Heavy-chain and light-chain changes in an antibody Fv against a biotin attachment protein

The target is the biotin attachment protein from Bacillaceae, possibly one domain of a longer chain. Residues are numbered sequentially along each chain.

Target sequence: MKLVEVKLPQQGASMTDGDIVEWLVEVGDAVEKGQEIVEVDAAKASFTVTAPASGTVKTLEKEEDETVDVGDVIATIETRE

Starting antibody, heavy and light variable domains: VH: QVQLVQSGAEVKKPGSSVKVSCKASGGTFGRRRVSWVRQAPGQGLEWMGWIIPAYGNTNYAQKFQGRVIITADESSNTAYMELNSLKSEDTAVYYCAKGGRIETGSGYESVRHALNIWGQGTMVTVSS VL: DIVLTQTPLSLPVSLGDQASISCRSSQSLPPRLIKKRLHWYLQKPGQSPKLLIYKGSNRASGVPDRFSGSGSGTDFTLKISRVEAEDLGVYFCSQSTLPHIITFGAGTKLELK

In silico complex, binder last:
């Protein structure tokens, strides 16, 4: 079992942070790589972050309505590898 | 709690445009969406679109794509809705609204997906 | 887009009656997502709409406990246990989808017989 960190990506050259709008998954959910897991509002972008790997959601590190920095870990996924 | 104060009623000719303002008073918009919702006389509520004033992001209802422009001026705490190429069926009350905090017994809860703060509405009449 | 079907469109009552208003969503989402995005508003004559119930069952600030929201799947109900004169007006349900497109039901007018 391996933990894969989900980080807030940079969606544009000027983006430094974003707000967690809504989690689309819960701890314990099975997810597939590319599945949308959280909605984020940021400067010039409203987007979803997708799962970087298939597995089980282990943690959600940030709460809805929380502002997070680009590169912050926002969730972890436990993979079978 | 922030209040939303809208500009006054307007009478317009078909083919013209209207720009309605929505000022945040007693606070700011925060990093929240401000929605525009209209209501024709005797009719229901119709969502037009939203803006996040802090970011400038917008999303418009398909019905209004190409006719509506929603903007904001963060320095004046004001959002705007402009509707172009007006027709008589655009006669309506236009509201701005946002989600905010709802006080609970244990503190507060954010309601990003609901509209708990509404402006007073702006009547726009389109007549020849 | 979501279609919200409210029934009835007009609900005549006497003061003190129980009232029940239905909202059915065309969206087939997991129950926690549907409920999380399902809200009720009351619009009294000449006023802006006011949030009454959010996230399916939670009363907004200052809303009396005679109002309750319930539901599961795509079917949601607003109940008023004892109608008072101040409760008269039009009730709207709403729901949002990604990317937060908001849909309203057509409304239910609660009015005196």
């Amino acid at each position: 079992m391996k933990l894969v960190e989900v980080k807030l990506p940079q969606q544009g050259a000027s983006m430094t942070d974003g707000d967690i709008v809504e989690w689309l998954v819960e701890v314990g959910d099975a997810v597939e790589k590319g599945q949308e897991i959280v909605e984020v509002d940021a400067a010039k972008a409203s987007f979803t972050v997708t799962a970087p790997a298939s597995g089980t959601v282990k943690t959600l590190e940030k709460e809805e309505d929380e502002t997070v920095d680009v590169g912050d870990v926002i969730a972890t996924i436990e993979t079978r590898e | 709690q922030v209040q939303l104060v809208q500009s006054g009623a307007e009478v317009k000719k078909p083919g013209s445009s209207v720009k309605v303002s929505c000022k945040a008073s007693g606070g700011t918009f925060g990093r929240r969406r401000v929605s525009w919702v209209r209501q024709a006389p005797g009719q229901g509520l119709e969502w037009m679109g939203w803006i996040i004033p802090a970011y400038g992001n917008t999303n418009y209802a398909q019905k209004f794509q190409g006719r509506v422009i929603i903007t904001a001026d963060e320095s004046s705490n004001t959002a705007y809705m402009e509707l172009n190429s007006l027709k008589s069926e655009d006669t309506a009350v236009y509201y701005c609204a946002k989600g905010g905090r709802i006080e609970t017994g244990s503190g507060y809860e954010s309601v990003r997906h609901a509209l708990n703060i509404w402006g007073q509405g702006t009547m726009v009449t389109v007549s020849s | 887009d979501i279609v919200l079907t409210q029934t009835p469109l007009s609900l005549p009552v006497s003061l003190g009656d129980q009232a029940s208003i239905s909202c059915r969503s065309s969206q087939s989402l997991p129950p926690r997502l549907i409920k999380k995005r399902l809200h009720w508003y009351l619009q009294k004559p000449g006023q802006s709409p006011k949030l009454l119930i959010y996230k399916g069952s939670n009363r907004a600030s200052g809303v009396p406990d005679r109002f309750s929201g319930s539901g599961s799947g795509t079917d949601f109900t607003l109940k008023i246990s004892r109608v008072e004169a101040e409760d008269l007006g039009v009730y709207f349900c709403s729901q949002s989808t990604l990317p937060h497109i908001i849909t309203f039901g057509a409304g239910t007018k609660l009015e005196l017989k």

Nobody has made or tested any of these binders: the structures and the effects on binding are all computed predictions.

Trial 1 made three heavy-chain changes to the starting design: R33->Y, Y55->R and S110->N. R33 had salt bridges with target E39 and D41. Y55 H-bonded to D19 and packed on D41, A42 and A43, while S110 H-bonded to D65. The likely effect of the three together is that binding gets much weaker. The starting design stayed the current lead. The model could not place the new side chains reliably, so their contacts are unknown. One plausible factor is the loss of positive charge at 33, which had faced two acids; R at 55 evidently didn't make up for it.

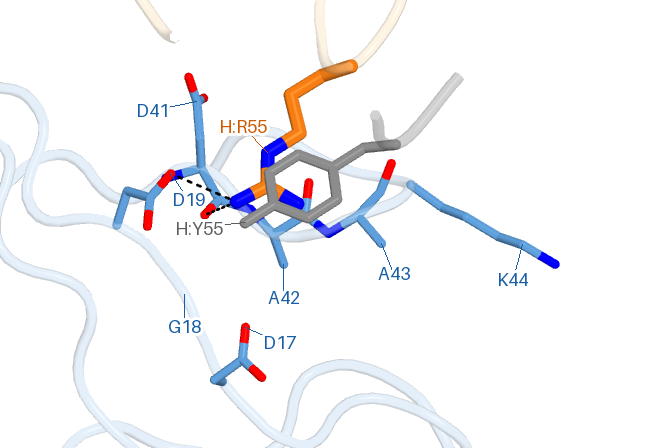
Heavy-chain Y55->R near target D19, D41, A42 and A43, with the old side chain in gray, the new one in orange and the target's residues in blue. Only one of the repeated predictions is pictured each time, with dashes for its possible hydrogen bonds; the discussion ignores those that don't recur across predictions.

Trial 2 moved to the light chain, with R37->I and L98->D. R37 had a salt bridge with target E22, and L98 packed on L24 and E39. Carrying both changes, the binder is predicted to bind worse than the current lead, which was kept. No dependable placement came out for either new residue. The likely problem is charge: I37 can't pair with E22, and D98 would put a negative group close to E39. The pair was tried together, so the blame can't be divided.

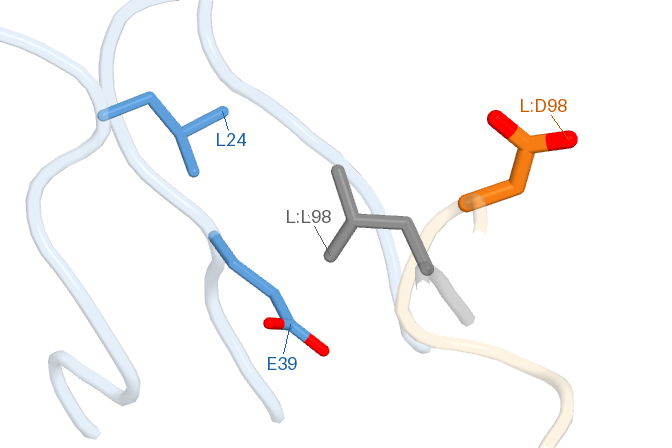
Light-chain L98->D, shown with target L24 and E39.

Trial 3 combined heavy-chain N57->R and H113->F. N57 H-bonded to the backbone of target A42, K44 and A45, packed on K44 and A45, and H-bonded to S46. H113 packed on E22. With N57->R and H113->F on the binder, predicted binding is up vs. the current lead, so both changes were carried forward. In the model, R57 gained a salt bridge with D41, H-bonded to the backbone of A42 and A43, and kept its contacts with K44, A45 and S46. F113 packed on V21 instead of E22. Light-chain R32 also picked up an H-bond to the backbone of L24. On the other side of the ledger, I52 and Y55 lost their packing on D41, and Y55 lost its H-bond to D19. A reasonable inference is that a positive charge near D41 and a greasy ring on V21 outweighed those losses, though the trial doesn't separate the two.

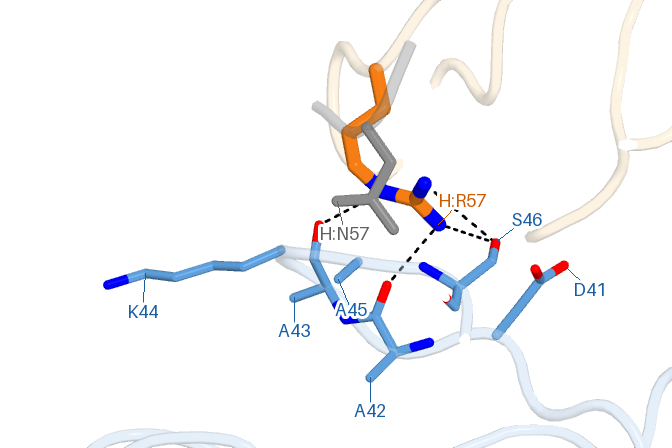
Heavy-chain N57->R beside target D41, A42, A43, K44, A45 and S46.

Trial 4 put heavy-chain 57 back to N (R57->N) and added light-chain R32->K. R57 had the contacts just described. Light-chain R32 H-bonded to the backbone of target L24, packed on V25 and E26, and had a salt bridge with D29. Together, these changes may render the binder less potent at binding the target than the current lead, by prediction, and they were dropped. N57 lost the D41 salt bridge and the packing on A45, though Y55 recovered its H-bond to D19 and both Y55 and I52 packed on D41 again. K32 kept D29 and E26 but lost L24 and V25. The net loss of contacts at both positions may explain the result, with no way to say which mattered more.

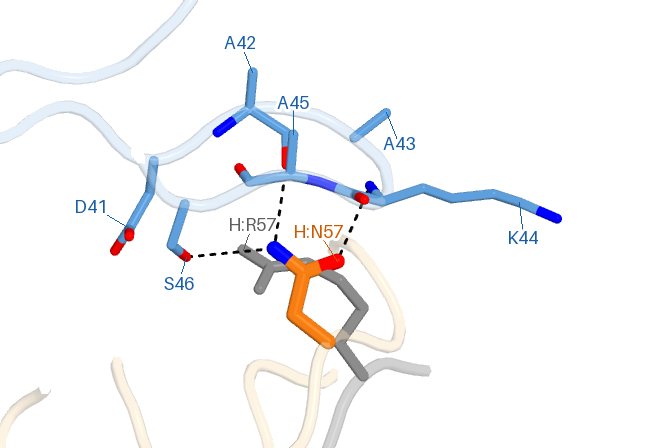
Heavy-chain R57->N with target D41, K44, A45 and S46 among the residues drawn.

Trial 5 replaced three arginines: heavy-chain R32->H and R57->I, and light-chain R37->T. Heavy-chain R32 had a salt bridge with target D65, R57 reached D41, the 42-45 stretch and S46, and light-chain R37 packed on E22 and had a salt bridge with it. If you make all three changes in this binder, predicted binding to the target goes down by a lot. The current lead was unchanged. The modelled pose was too uncertain to read new contacts from. I and T carry no charge and H is mostly neutral, so weaker pairing with the target's acids is the likely common thread.

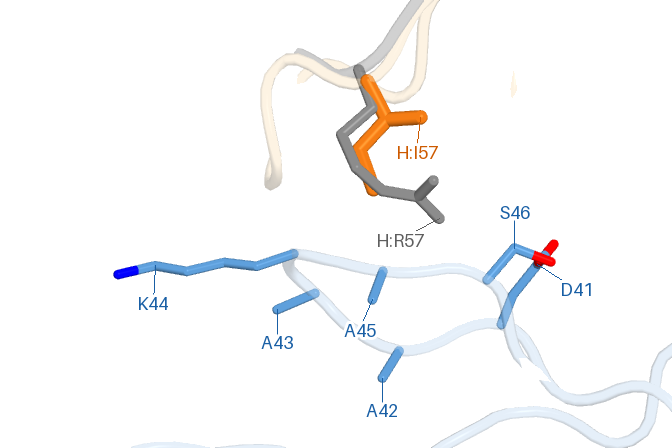
Heavy-chain R57->I next to target D41, A42, A43, K44, A45 and S46.

Trial 6 changed two neighbours in the heavy chain, R31->F and R32->Y. R31 had salt bridges with target D17 and D19 and packed on D19; R32 had its salt bridge with D65. Consider the pair, which is predicted to worsen binding badly; the current lead stayed. Neither aromatic ring could be positioned with confidence. Rings can pack, but they can't replace two positive charges facing three aspartates, which is probably what hurt.

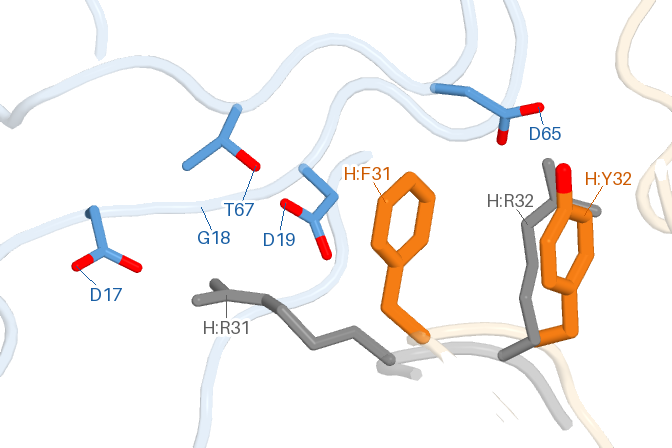
Heavy-chain R31->F and R32->Y laid onto the earlier design's pose, near target D17, D19 and D65.

Trial 7 made three heavy-chain changes: Y55->D, S110->I and R112->S. Y55 packed on target A42 and A43. S110 H-bonded to D65 and packed on it. R112 packed on V21 and had salt bridges with D41 and D65. The likely effect of the set is that binding gets much weaker, so none of it was kept. The new contacts couldn't be resolved. Removing a positive charge and adding a negative one on an acidic surface is the simplest explanation, but the three changes can't be told apart.

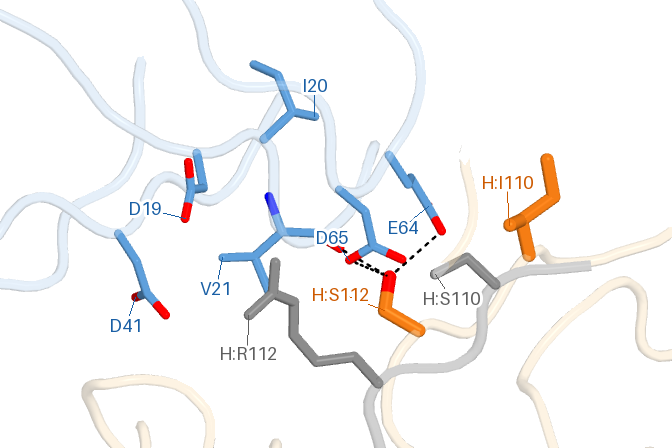
Heavy-chain R112->S and S110->I, with target V21, D41 and D65 among the residues drawn.

Trial 8 again had heavy-chain R57->N, this time with heavy-chain G30->S and light-chain G56->A. R57 had its salt bridge with target D41 and its contacts across A42 to S46; neither glycine had a steady target contact. Carrying these three, the binder is predicted to bind worse than the current lead, which was retained. N57 was left with only its packing on K44, while Y55 regained the D19 H-bond and the D41 packing. S30 and A56 still touched nothing steadily. The shorter, uncharged N57 may account for some of the drop, but the glycine changes could also contribute.

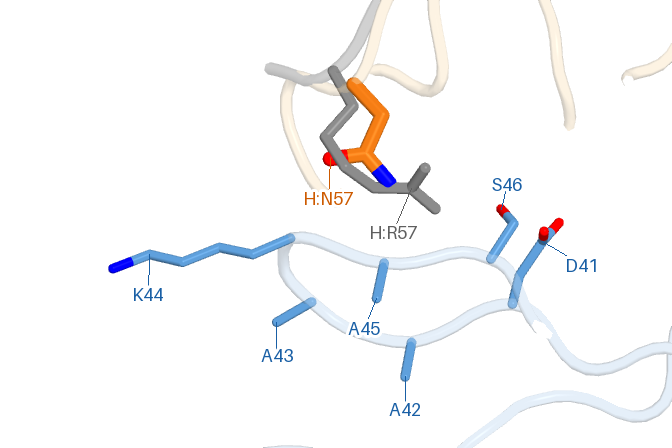
Heavy-chain R57->N as placed in this trial, near target D41, K44, A45 and S46.

Trial 9 took heavy-chain R33->G, Y55->S and R112->K. In the current lead, R33 had a salt bridge with target D41 and an H-bond to S46, Y55 packed on A42 and A43, and R112 packed on V21 and paired with D41 and D65. With R33->G, Y55->S and R112->K on the binder, predicted binding is far down vs. the current lead, and they were discarded. There was no trustworthy pose for the new residues. K112 keeps its charge, so the likelier losses are the charge at 33 and the ring at 55, though that remains an inference.

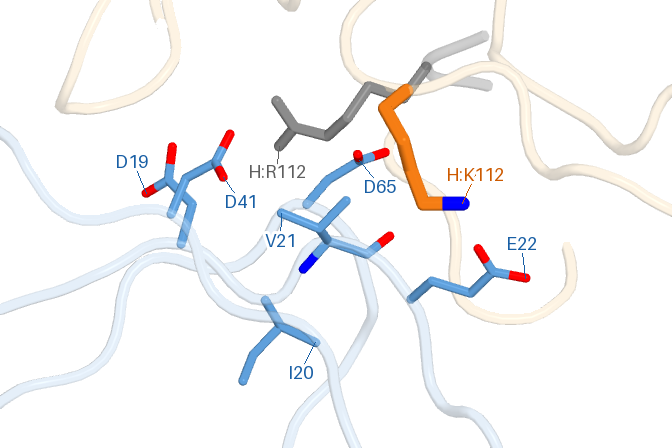
Heavy-chain R112->K close to target V21, D41 and D65.

Trial 10 paired heavy-chain R31->K with R112->H. R31 had salt bridges with target D17 and D19 and packed on D19; R112 held V21, D41 and D65. By prediction, the pair may render the binder far less potent at binding the target than the current lead, which stayed in place. The new side chains had no well-defined position. K31 is still positive, but H112 is mostly neutral, so weaker pairing with D41 and D65 is a fair guess. A contribution from K31 can't be excluded.

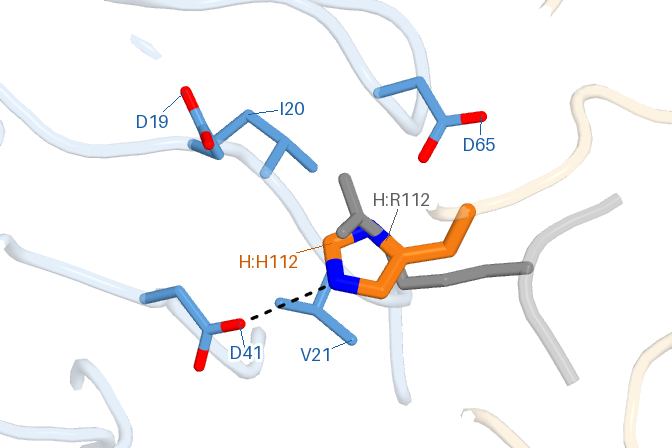
Heavy-chain R112->H, drawn with target D19, V21, D41 and D65.

Trial 11 had two small heavy-chain changes, Y55->F and S110->T. Y55 packed on target A42 and A43, and S110 both H-bonded to D65 and packed on it. If you make these two changes in this binder, predicted binding to the target stays about put, and the current lead was not replaced. F55 packed on the same two alanines, while T110 kept the packing on D65 without the H-bond. It seems the ring at 55 matters more than its hydroxyl, and that a small residue is acceptable at 110.

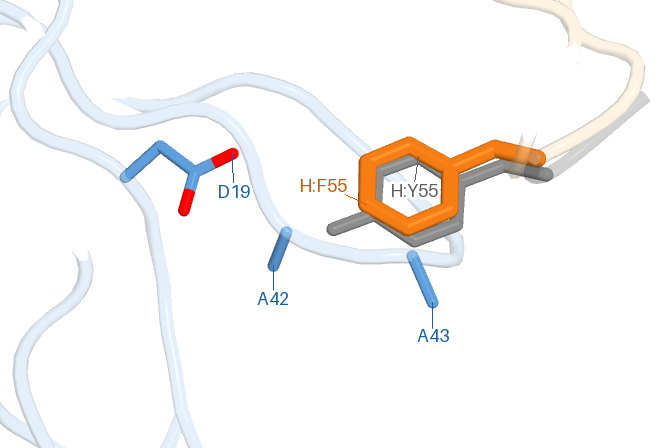
Heavy-chain Y55->F against target D19, A42 and A43.

Trial 12 joined heavy-chain Y55->V to light-chain R37->K. Y55 was packed on target A42 and A43, and R37 packed on E22 and formed a salt bridge with it. Consider the two together, which are predicted to worsen binding by a wide margin; the current lead was left alone. The model offered no clear contacts for either. K37 retains the positive charge, so losing the aromatic ring at 55 is a plausible cause, but the trial doesn't isolate it.

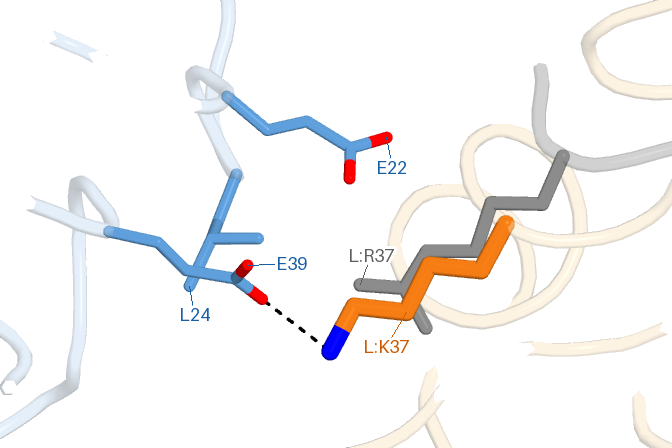
Light-chain R37->K by target E22, L24 and E39.

Trial 13 combined heavy-chain I52->V with light-chain R32->Y and K36->E. I52 made only marginal contact with target D41. Light-chain R32 H-bonded to the backbone of L24, packed on V25 and E26, and paired with D29. K36 packed on E22, H-bonded to the backbone of W23 and had a salt bridge with E64. The likely effect of the three is that binding gets much weaker, so they were not carried on. Where the new residues sit is unclear. Two positive charges were lost and E36 would bring a negative one toward E22 and E64, so repulsion is the probable reason.

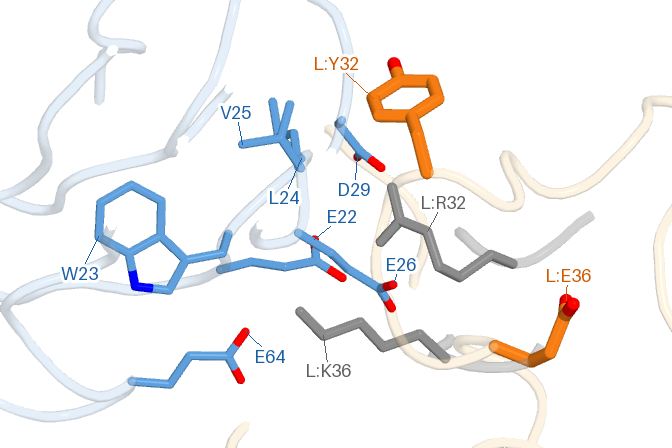
Light-chain R32->Y and K36->E laid onto the earlier design's pose, around target E22, W23, L24, D29 and E64.

Trial 14 made heavy-chain R57->S and S110->I. R57 had its D41 salt bridge and its contacts from target A42 to S46, and S110 had the H-bond and packing on D65. Carrying both, the binder is predicted to bind far worse than the current lead, which held. No new contacts could be assigned. S57 is short and uncharged, and I110 can't H-bond through its side chain to D65; either or both could be responsible.

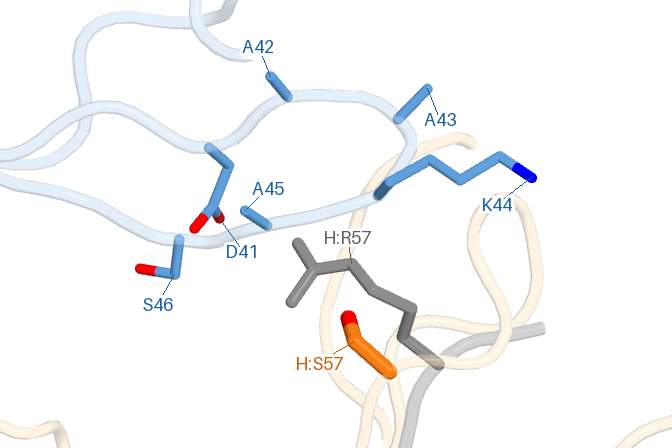
Heavy-chain R57->S facing target D41, A42, A43, K44, A45 and S46.

Trial 15 repeated heavy-chain R57->S, now with light-chain L33->S and L98->R. R57 had the same contacts as before, L33 packed on target L24, and L98 packed on E39. With these three on the binder, predicted binding is far down vs. the current lead, and they were set aside. The variant's pose was too vague to interpret. Smaller, more polar side chains at 57 and 33 probably cost contact, and whatever charge R98 offered E39 was not enough to compensate.

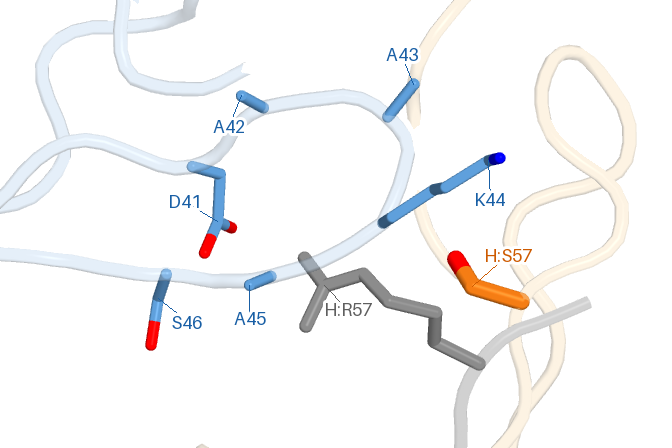
Heavy-chain R57->S in its second combination, with target D41, K44, A45 and S46 in view.

Trial 16 changed heavy-chain R101->Y and T104->K, plus light-chain L98->F. R101 and T104 had no steady target contact, and L98 packed on target E39. By prediction, this set may render the binder more potent at binding the target than the current lead, so all three changes were carried forward. F98 packed on E39, S46 and F47, Y101 only grazed D65, and K104 still had no steady contact. R57 lost its salt bridge with D41 but gained an H-bond to the backbone of A45, and light-chain H100 now packed on V21. The wider aromatic contact of F98 is the most visible gain, though the other two changes may have helped.

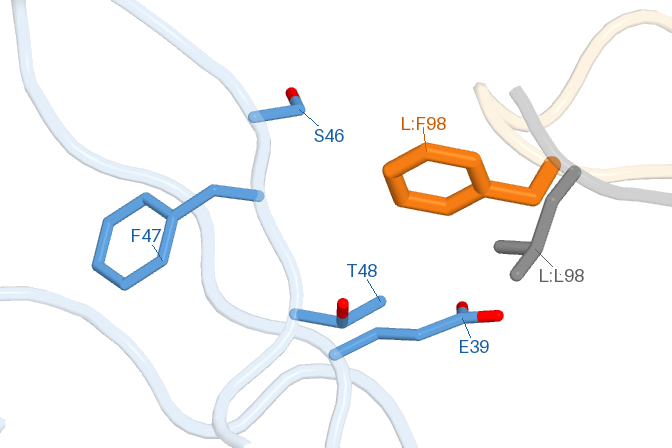
Light-chain L98->F with target E39, S46, F47 and T48.

Trial 17 had heavy-chain V34->I and light-chain K36->R. V34 had no steady target contact; K36 packed on target E22, H-bonded to the backbone of W23 and paired with E64. If you make both changes in this binder, predicted binding to the target goes down, and the current lead remained. R36 had salt bridges with E22 and E64 but lost the W23 H-bond, and heavy-chain R57 lost its H-bond to the backbone of A45. Those lost H-bonds may outweigh the extra charge pairing, with any effect of I34 unknown.

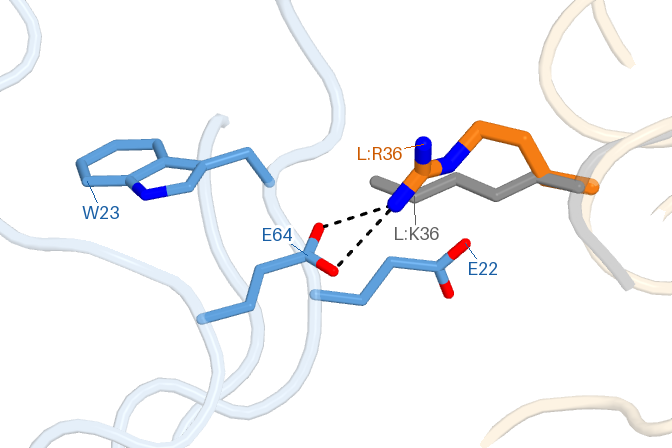
Light-chain K36->R between target E22, W23 and E64.

Trial 18 tested heavy-chain G30->S and light-chain G56->A without any change at 57. Neither glycine had a steady target contact. Consider the pair, which is predicted to worsen binding; the current lead was kept. S30 and A56 had no steady contact either, so the contacts don't explain this result.

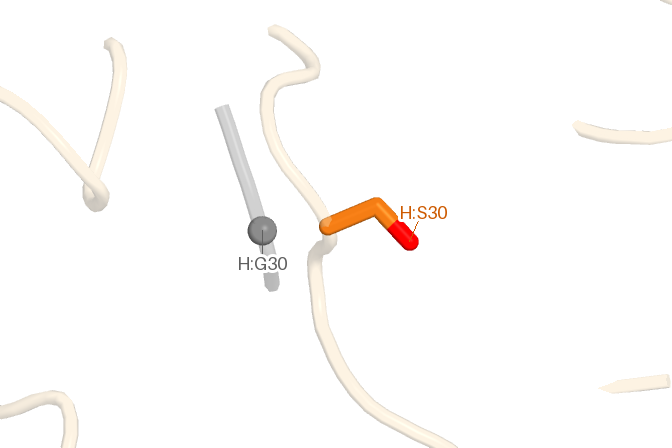
Heavy-chain G30->S, with no target residue close enough to be drawn.

The overall best is therefore the design from trial 16, with heavy-chain R57, F113, Y101 and K104 and light-chain F98. It is predicted to bind far better than the starting antibody, and its modelled interface is moderately confident.

Final sequence: VH: QVQLVQSGAEVKKPGSSVKVSCKASGGTFGRRRVSWVRQAPGQGLEWMGWIIPAYGRTNYAQKFQGRVIITADESSNTAYMELNSLKSEDTAVYYCAKGGYIEKGSGYESVRFALNIWGQGTMVTVSS VL: DIVLTQTPLSLPVSLGDQASISCRSSQSLPPRLIKKRLHWYLQKPGQSPKLLIYKGSNRASGVPDRFSGSGSGTDFTLKISRVEAEDLGVYFCSQSTFPHIITFGAGTKLELK

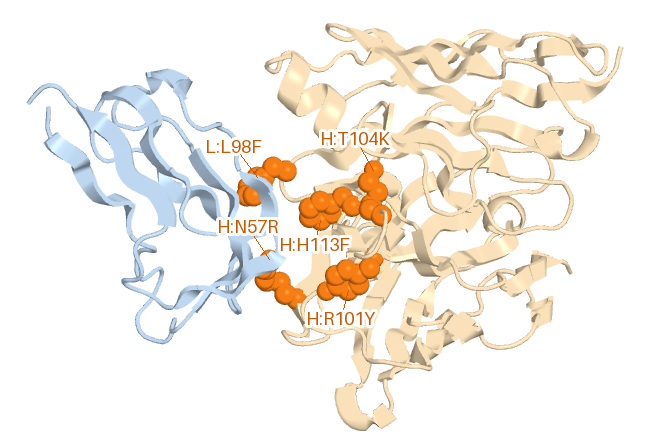
The whole final complex, target in pale blue and binder in pale orange, with the side chains that differ from the start as orange spheres.

So what does this target want from a binder? The predictions favor positive charge against its many acids. Heavy-chain R31, R32, R33 and R112 face D17, D19, D41 and D65, and every set that altered one of them came out far worse, even where K kept the charge. None of them was changed alone, so treat that as a strong hint to keep R. On the light chain, R32, K36 and R37 cover E22, E26, E39 and E64, and every set touching them also lost ground. At 36, K looks preferable to R, with the same caveat.

Heavy-chain 57 favors a long, positive, H-bonding R along A42 to S46; sets with N, S or I there all did worse. Its D41 salt bridge seems dispensable, since the best design lacks it. Heavy-chain 55 wants an aromatic ring on A42 and A43: F did about as well as Y, while sets with R, D, S or V fell far behind. At 110, stay small: S or T is fine, and I appeared only in sets that did far worse. F suits heavy-chain 113 on V21 and light-chain 98 on E39, S46 and F47, though both arrived with other changes.

Avoid acidic side chains facing this surface, avoid swapping its arginines for neutral residues, and leave heavy-chain G30 and light-chain G56 alone, even though the contacts don't say why.